The target is the integrase catalytic domain-containing protein from Austropuccinia psidii MF-1.

Target sequence: MYGLLQHIEEPKHPWETIIMDWVTGLVLGGKENNNACLIIVDWFSKSMRCLPCHKEDTAMDTALLFWNNIISTCGVPKIIISDRDPKFTSEFWTKFYDMLGTKLAFSTA

Starting minibinder sequence: MKGLSLREVLEILKAIFAVLARKLSLEDAREVIRKNPWLREDFKAVMEDEELSEEEKKELEELFKEKFGEEFYEEFINQ

All structures and binding outcomes described here are computed predictions, not measurements.

Problem: Does K23R, in helix 1 of the starting binder, leave predicted binding intact?

Solution: Yes, essentially untouched. Arginine preserves the positive charge, and neither version can be placed reliably on the target, so there are no contacts to compare. The starting design remains the reference, the running best from which each candidate is made and against which it is judged.

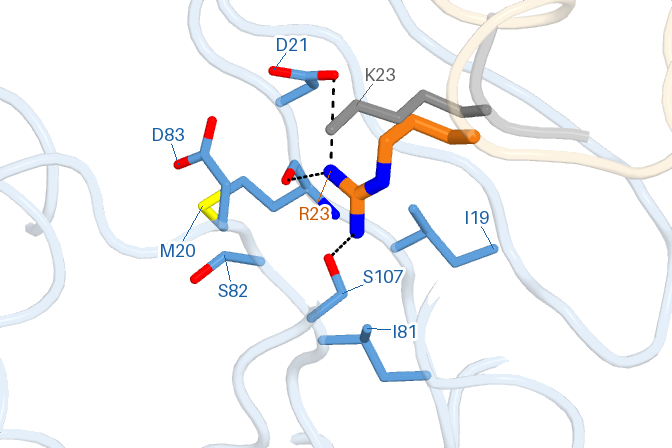
Binder change K23R, with the old side chain gray, the new one orange, and target residues including I19, D21, D83 and S107 blue. Only one of the repeated predictions is pictured each time, with dashes for its possible hydrogen bonds; a bond that most other predictions lack is treated as absent in the text.

Problem: Classify predicted binding after K35Q, in binder helix 2, as increased, decreased or unchanged.

Solution: About unchanged. Trading a positive charge for a neutral amide still leaves the binder's placement uncertain, and the reference keeps K35.

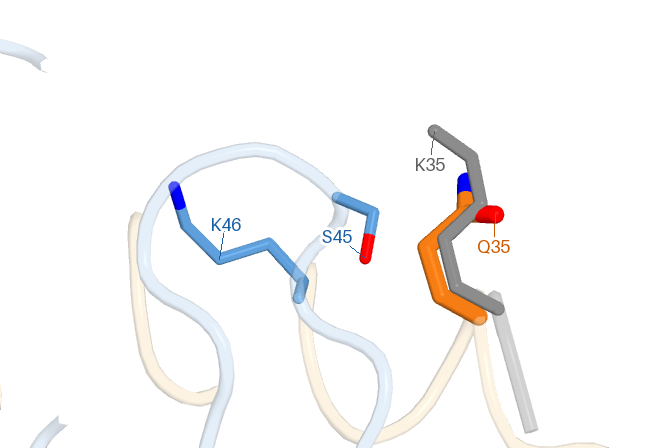
Binder change K35Q with target S45 and K46.

Problem: Does modelled binding survive E71D, in binder helix 5, intact?

Solution: Yes, much as it was. The side chain shortens but stays acidic, and no dependable binding arrangement emerges. The change is not kept.

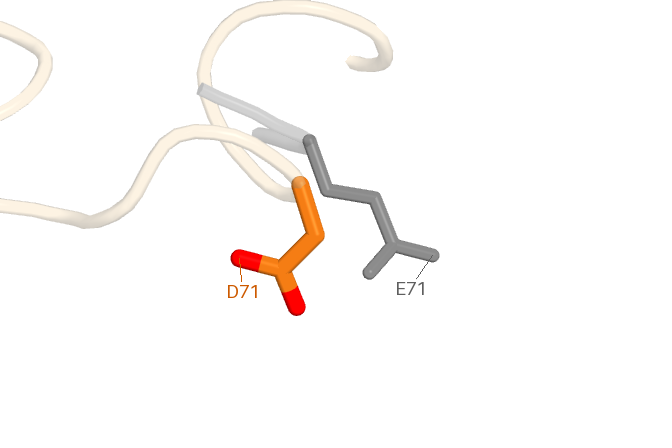
Binder change E71D, with no target residue near enough to draw.

Problem: Do E8A in binder helix 1 and K35Q in helix 2, made together, leave predicted binding intact?

Solution: Yes, and they improve it. The binder now takes a defined position, with A8 against target L28 and Q35 against target K46. Alanine plausibly suits a leucine neighbour better than glutamate does, while glutamine avoids pairing like charges. K35Q alone makes little difference, which suggests a role for E8A, but the two may work together. Both enter the reference.

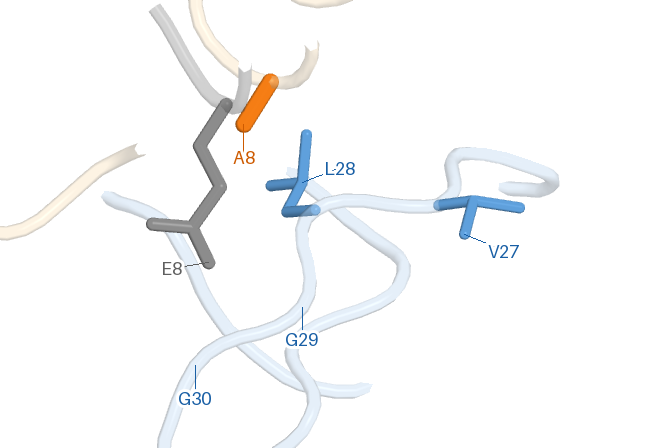
Binder change E8A with target V27, L28, G29 and G30.

Problem: Is predicted binding increased, decreased or unchanged by L24F, in the loop after binder helix 1?

Solution: Increased. Leucine touches target W43 and makes a backbone hydrogen bond to target Y2. Phenylalanine gives up that bond but reaches target I19 and V41 as well as W43, probably covering this hydrophobic patch more fully. Elsewhere, binder L39 gains contact with target M48, and binder D28 leaves target W43. F24 is carried forward.

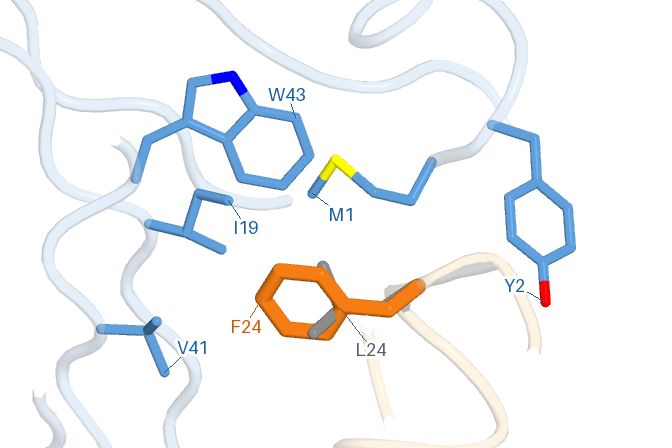
Binder change L24F with target Y2, I19, V41 and W43.

Problem: Does modelled binding survive V32N, in binder helix 2, intact?

Solution: No, it weakens. Valine rests against target K46 and M48, whereas asparagine retains only K46. A polar amide is probably a poor partner for methionine. The surrounding packing also shifts, and binder K23 loses its salt bridge to target D21. The reference keeps V32.

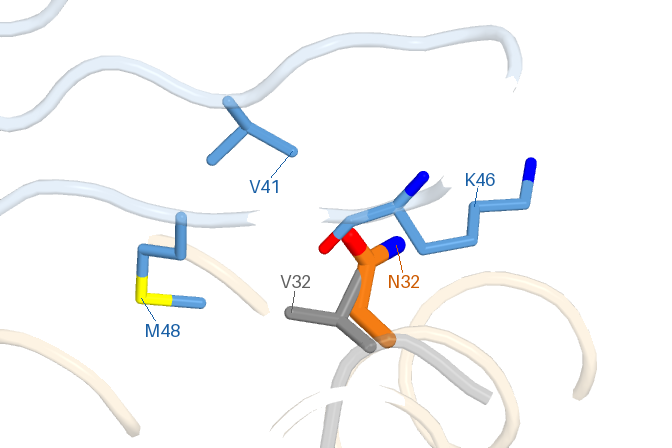
Binder change V32N with target V41, K46 and M48.

Problem: Does A8I, in binder helix 1, leave predicted binding intact?

Solution: No, it impairs it. Isoleucine keeps alanine's contact with target L28 and adds target G29, while binder R22 gains a salt bridge to target D83. These gains do not explain the decline. One possibility is that isoleucine, which branches next to the backbone, suits this helical site less well. A8 stays.

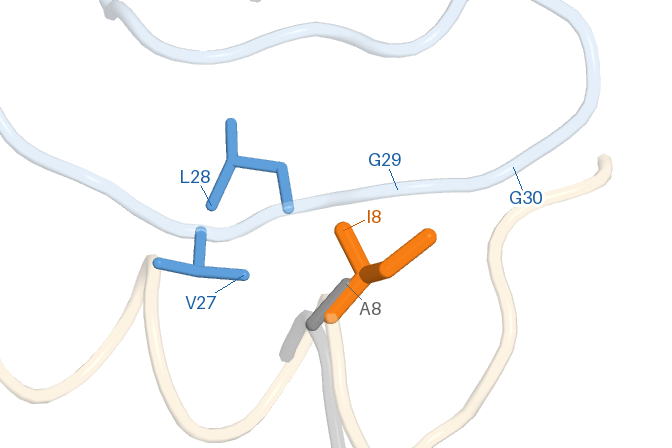
Binder change A8I with target V27, L28, G29 and G30.

Problem: Classify predicted binding after A8V, at the same binder position, as increased, decreased or unchanged.

Solution: Greatly decreased. With alanine the binder sits against target L28, but with valine it has no reliable placement. Valine is smaller than isoleucine yet fares worse, so bulk alone cannot be the reason. Their shared branching may contribute, though it leaves the gap between them unexplained. The candidate is set aside.

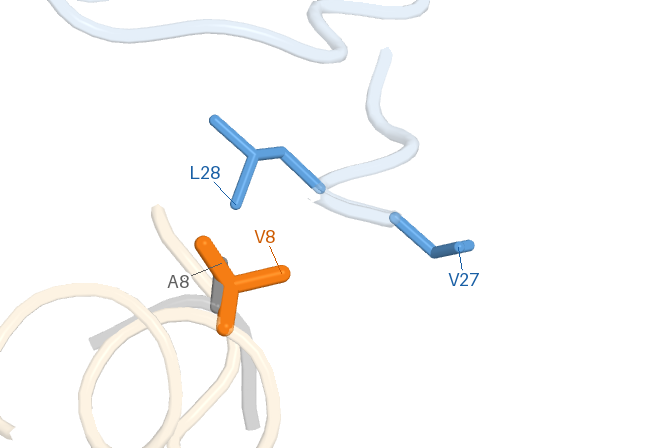
Binder change A8V with target V27 and L28.

Problem: Does modelled binding survive I16Y, in binder helix 1, intact?

Solution: No, it weakens sharply. Isoleucine lies against M48 and C50 on a target strand, and with tyrosine the docking becomes uncertain. A large ring with a polar hydroxyl may not fit this nonpolar contact. The reference keeps I16.

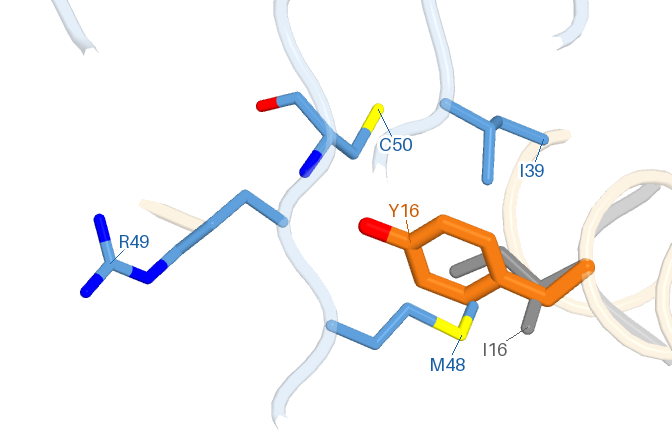
Binder change I16Y with target I39, M48, R49 and C50.

Problem: Does F24V, in the loop after binder helix 1, leave predicted binding intact?

Solution: No, it reduces it. Valine keeps target W43 but loses target I19 and V41, apparently being too short to span the patch. Binder I16 and L39 also lose contacts, and new ones from binder I12, L20 and D28 do not make up the difference. F24 stays.

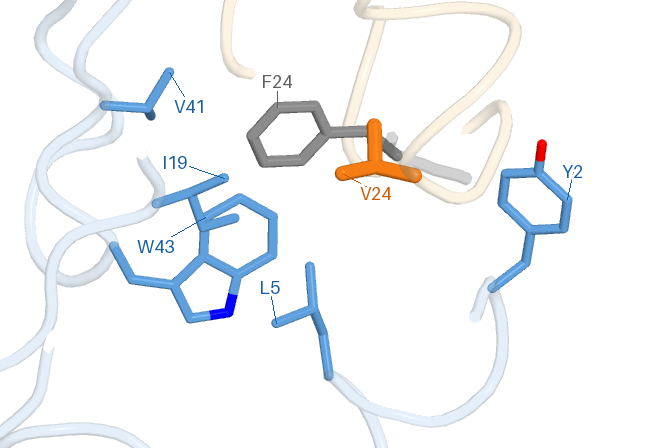
Binder change F24V with target Y2, L5, I19, V41 and W43.

Problem: Is predicted binding increased, decreased or unchanged by F24I, in the same binder loop?

Solution: Decreased. Isoleucine also holds only target W43, losing target I19 and V41, although binder I12 gains target C50 and binder D28 gains target W43. Leucine, valine and isoleucine all trail phenylalanine, suggesting that the ring's reach and shape matter beyond hydrophobicity. The reference is unchanged.

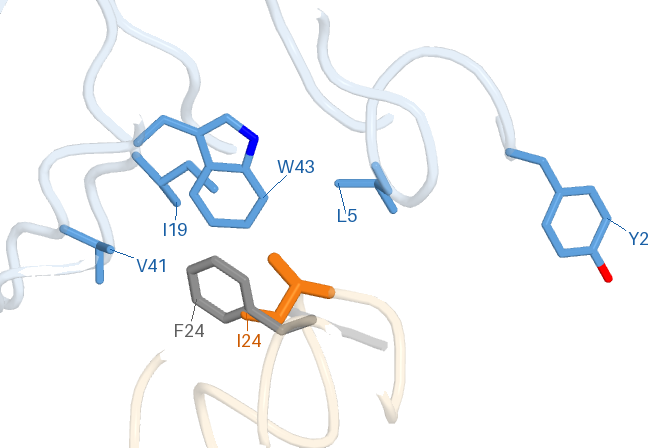
Binder change F24I with target Y2, L5, I19, V41 and W43.

Problem: Does modelled binding survive D28P, in binder helix 2, intact?

Solution: No, it weakens. Aspartate lies against target K46, while proline makes no lasting contact with the target. The change removes a negative charge near that lysine and restricts the helix backbone, and either could be the cost. D28 is retained.

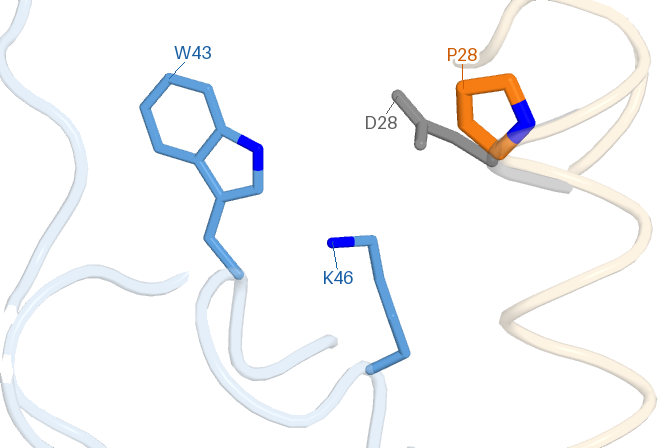
Binder change D28P with target W43 and K46.

Problem: Does E11I, in binder helix 1, leave predicted binding intact?

Solution: Yes, and it improves it greatly. Glutamate only grazes target L26, V27 and L28, whereas isoleucine settles against both leucines. Giving this hydrophobic loop a nonpolar partner in place of a charge is the likely benefit. Binder R22 also gains a salt bridge to target D83, though the same bridge appears with A8I without an overall gain. I11 joins the reference.

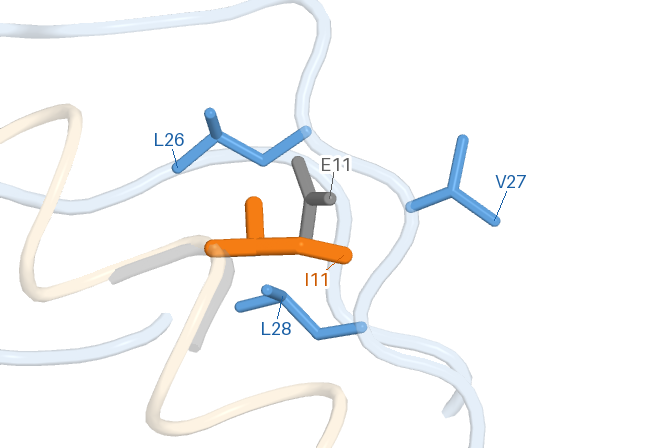
Binder change E11I with target L26, V27 and L28.

Problem: Classify predicted binding after I12F, in binder helix 1, as increased, decreased or unchanged.

Solution: Greatly decreased. Isoleucine contacts target L28, while phenylalanine leaves it for target L26, C37 and P52. The contacts alone do not account for so large a drop, but accommodating the ring may disturb how the helix meets the target loop. I12 stays.

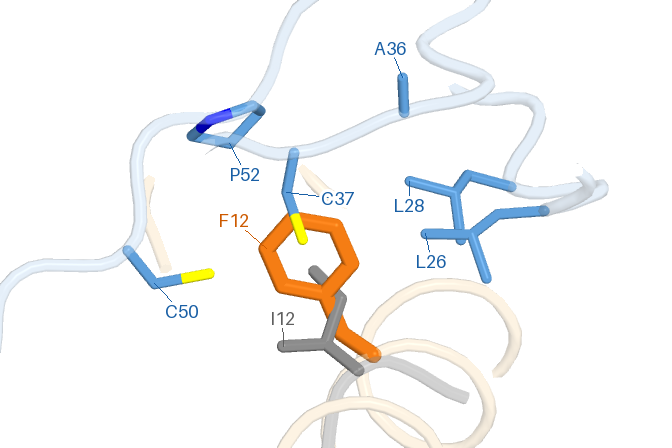
Binder change I12F with target L26, L28, C37, C50 and P52.

Problem: Does modelled binding survive the combination of A8E and I16V, both in binder helix 1, intact?

Solution: No, it weakens sharply. Binder E8 still touches target L28, but puts a charge against a hydrophobic side chain. Binder V16 keeps target M48 and loses target C50, consistent with its shorter reach. Either change could hurt, and this candidate cannot separate them. Neither is kept.

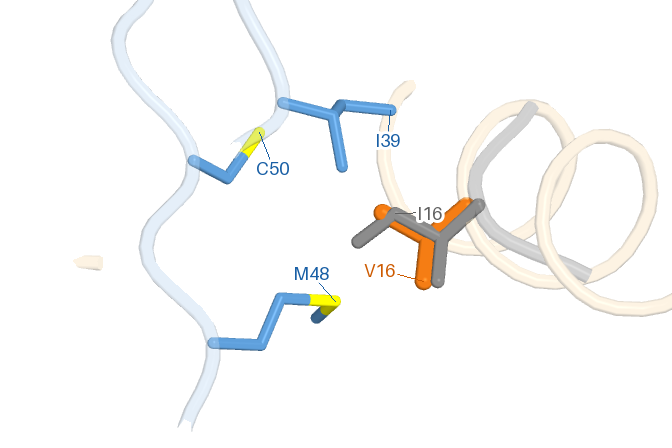
Binder change I16V with target I39, M48 and C50.

Problem: Does R22L, in binder helix 1, leave predicted binding intact?

Solution: No, it impairs it. Arginine forms salt bridges with target D21 and D83, while leucine finds no consistent partner. This acidic part of the target appears to favor a long, positively charged side chain. The reference keeps R22.

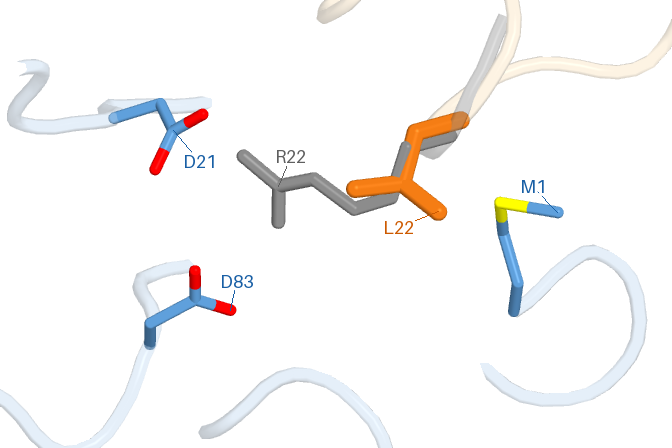
Binder change R22L with target M1, D21 and D83.

Problem: Is predicted binding increased, decreased or unchanged by N36Y, in the loop after binder helix 2?

Solution: Greatly decreased. Asparagine hydrogen-bonds to the backbone of target K46 and M48 and nestles against target S47 and M48. With tyrosine, the binder can no longer be positioned with confidence. The compact amide probably anchors the loop to this strand in a way a bulky ring cannot copy. N36 stays.

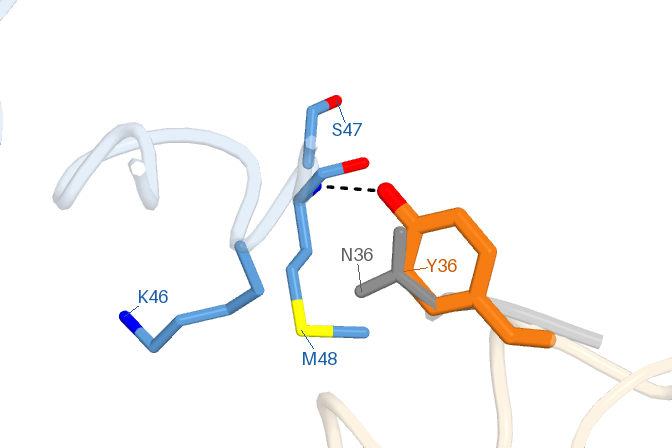
Binder change N36Y with target K46, S47 and M48.

Problem: Does modelled binding survive L39V, in binder helix 3, intact?

Solution: Yes, and it improves. Leucine presses against target M48, while valine only brushes it, so the contacts offer no clear explanation. The smaller side chain might leave more room for other binder residues around that methionine. V39 enters the reference.

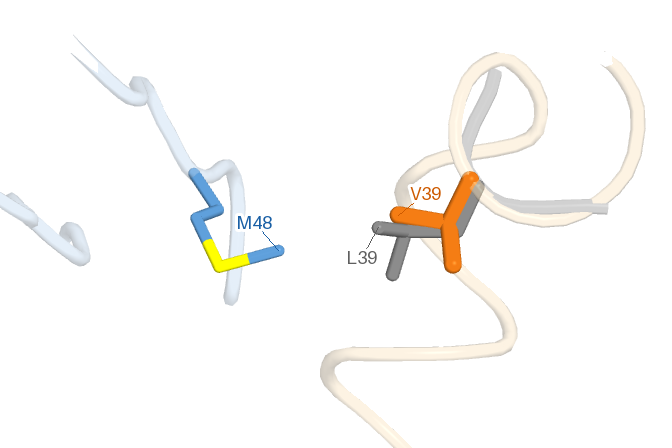
Binder change L39V with target M48.

Problem: Does L20F, in binder helix 1, leave predicted binding intact?

Solution: No, it reduces it. Leucine lightly touches target V41 and M48, and phenylalanine makes fuller contact with M48. However, binder V32 loses that methionine, and binder D28 shifts from target K46 to W43. The ring may gain its contact at the expense of helix 2. L20 is retained.

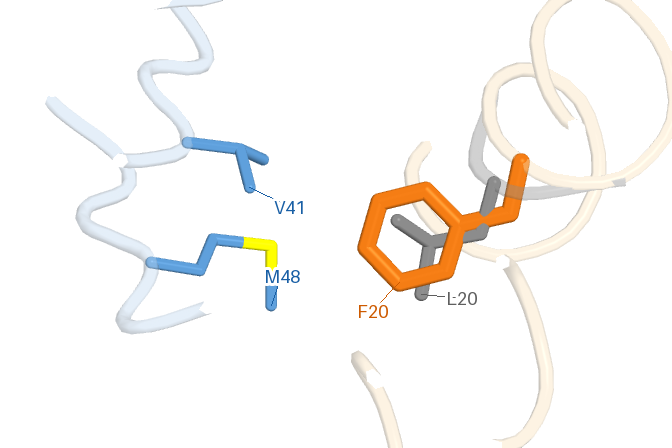
Binder change L20F with target V41 and M48.

The best design overall carries E8A, E11I, L24F, K35Q and L39V. It has a confidently modelled interface and is predicted to bind far better than the starting design.

Final sequence: MKGLSLRAVLIILKAIFAVLARKFSLEDAREVIRQNPWVREDFKAVMEDEELSEEEKKELEELFKEKFGEEFYEEFINQ

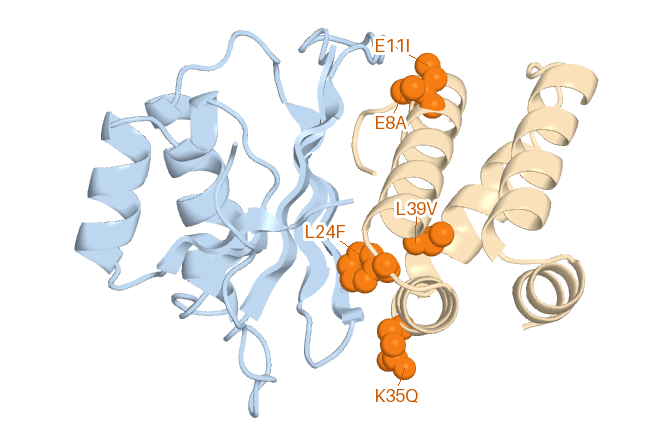
The whole final complex, with the target pale blue, the binder pale orange and side chains that differ from the start as orange spheres.

The predictions favor a binder with closely sized nonpolar side chains along helix 1. Binder A8, I11 and I12 meet the target loop around L26 and L28, with a small residue preferred at position 8 and isoleucine at the other two. Binder I16 covers target M48 and C50, and binder V19, which no candidate varies, lies against target D21 and I39. In the following loop, the aromatic F24 spans target I19, V41 and W43.

Around target K46 and M48, the predictions favor aspartate at binder position 28, a nonpolar valine at 32, asparagine at 36 for its hydrogen bonds to the target backbone, and valine over leucine at 39. Binder E31 and Q35 also touch target K46, and binder W38 touches target M48, though their separate contributions are not established. The target's acidic patch is met by positive charge: in the final model, binder R22 pairs with target D21, while binder K23 pairs with target D21 and D83 and hydrogen-bonds to target S107.

On the binder, the predictions disfavor glutamate facing the target's leucine loop, valine or isoleucine at 8, aromatic rings at 12, 16, 20 and 36, and smaller aliphatic residues at 24. They also count against leucine at 22, proline at 28 and a polar amide at 32. Added contact does not reliably improve predicted binding, so each side chain is best chosen for the shape and chemistry of the surface it faces.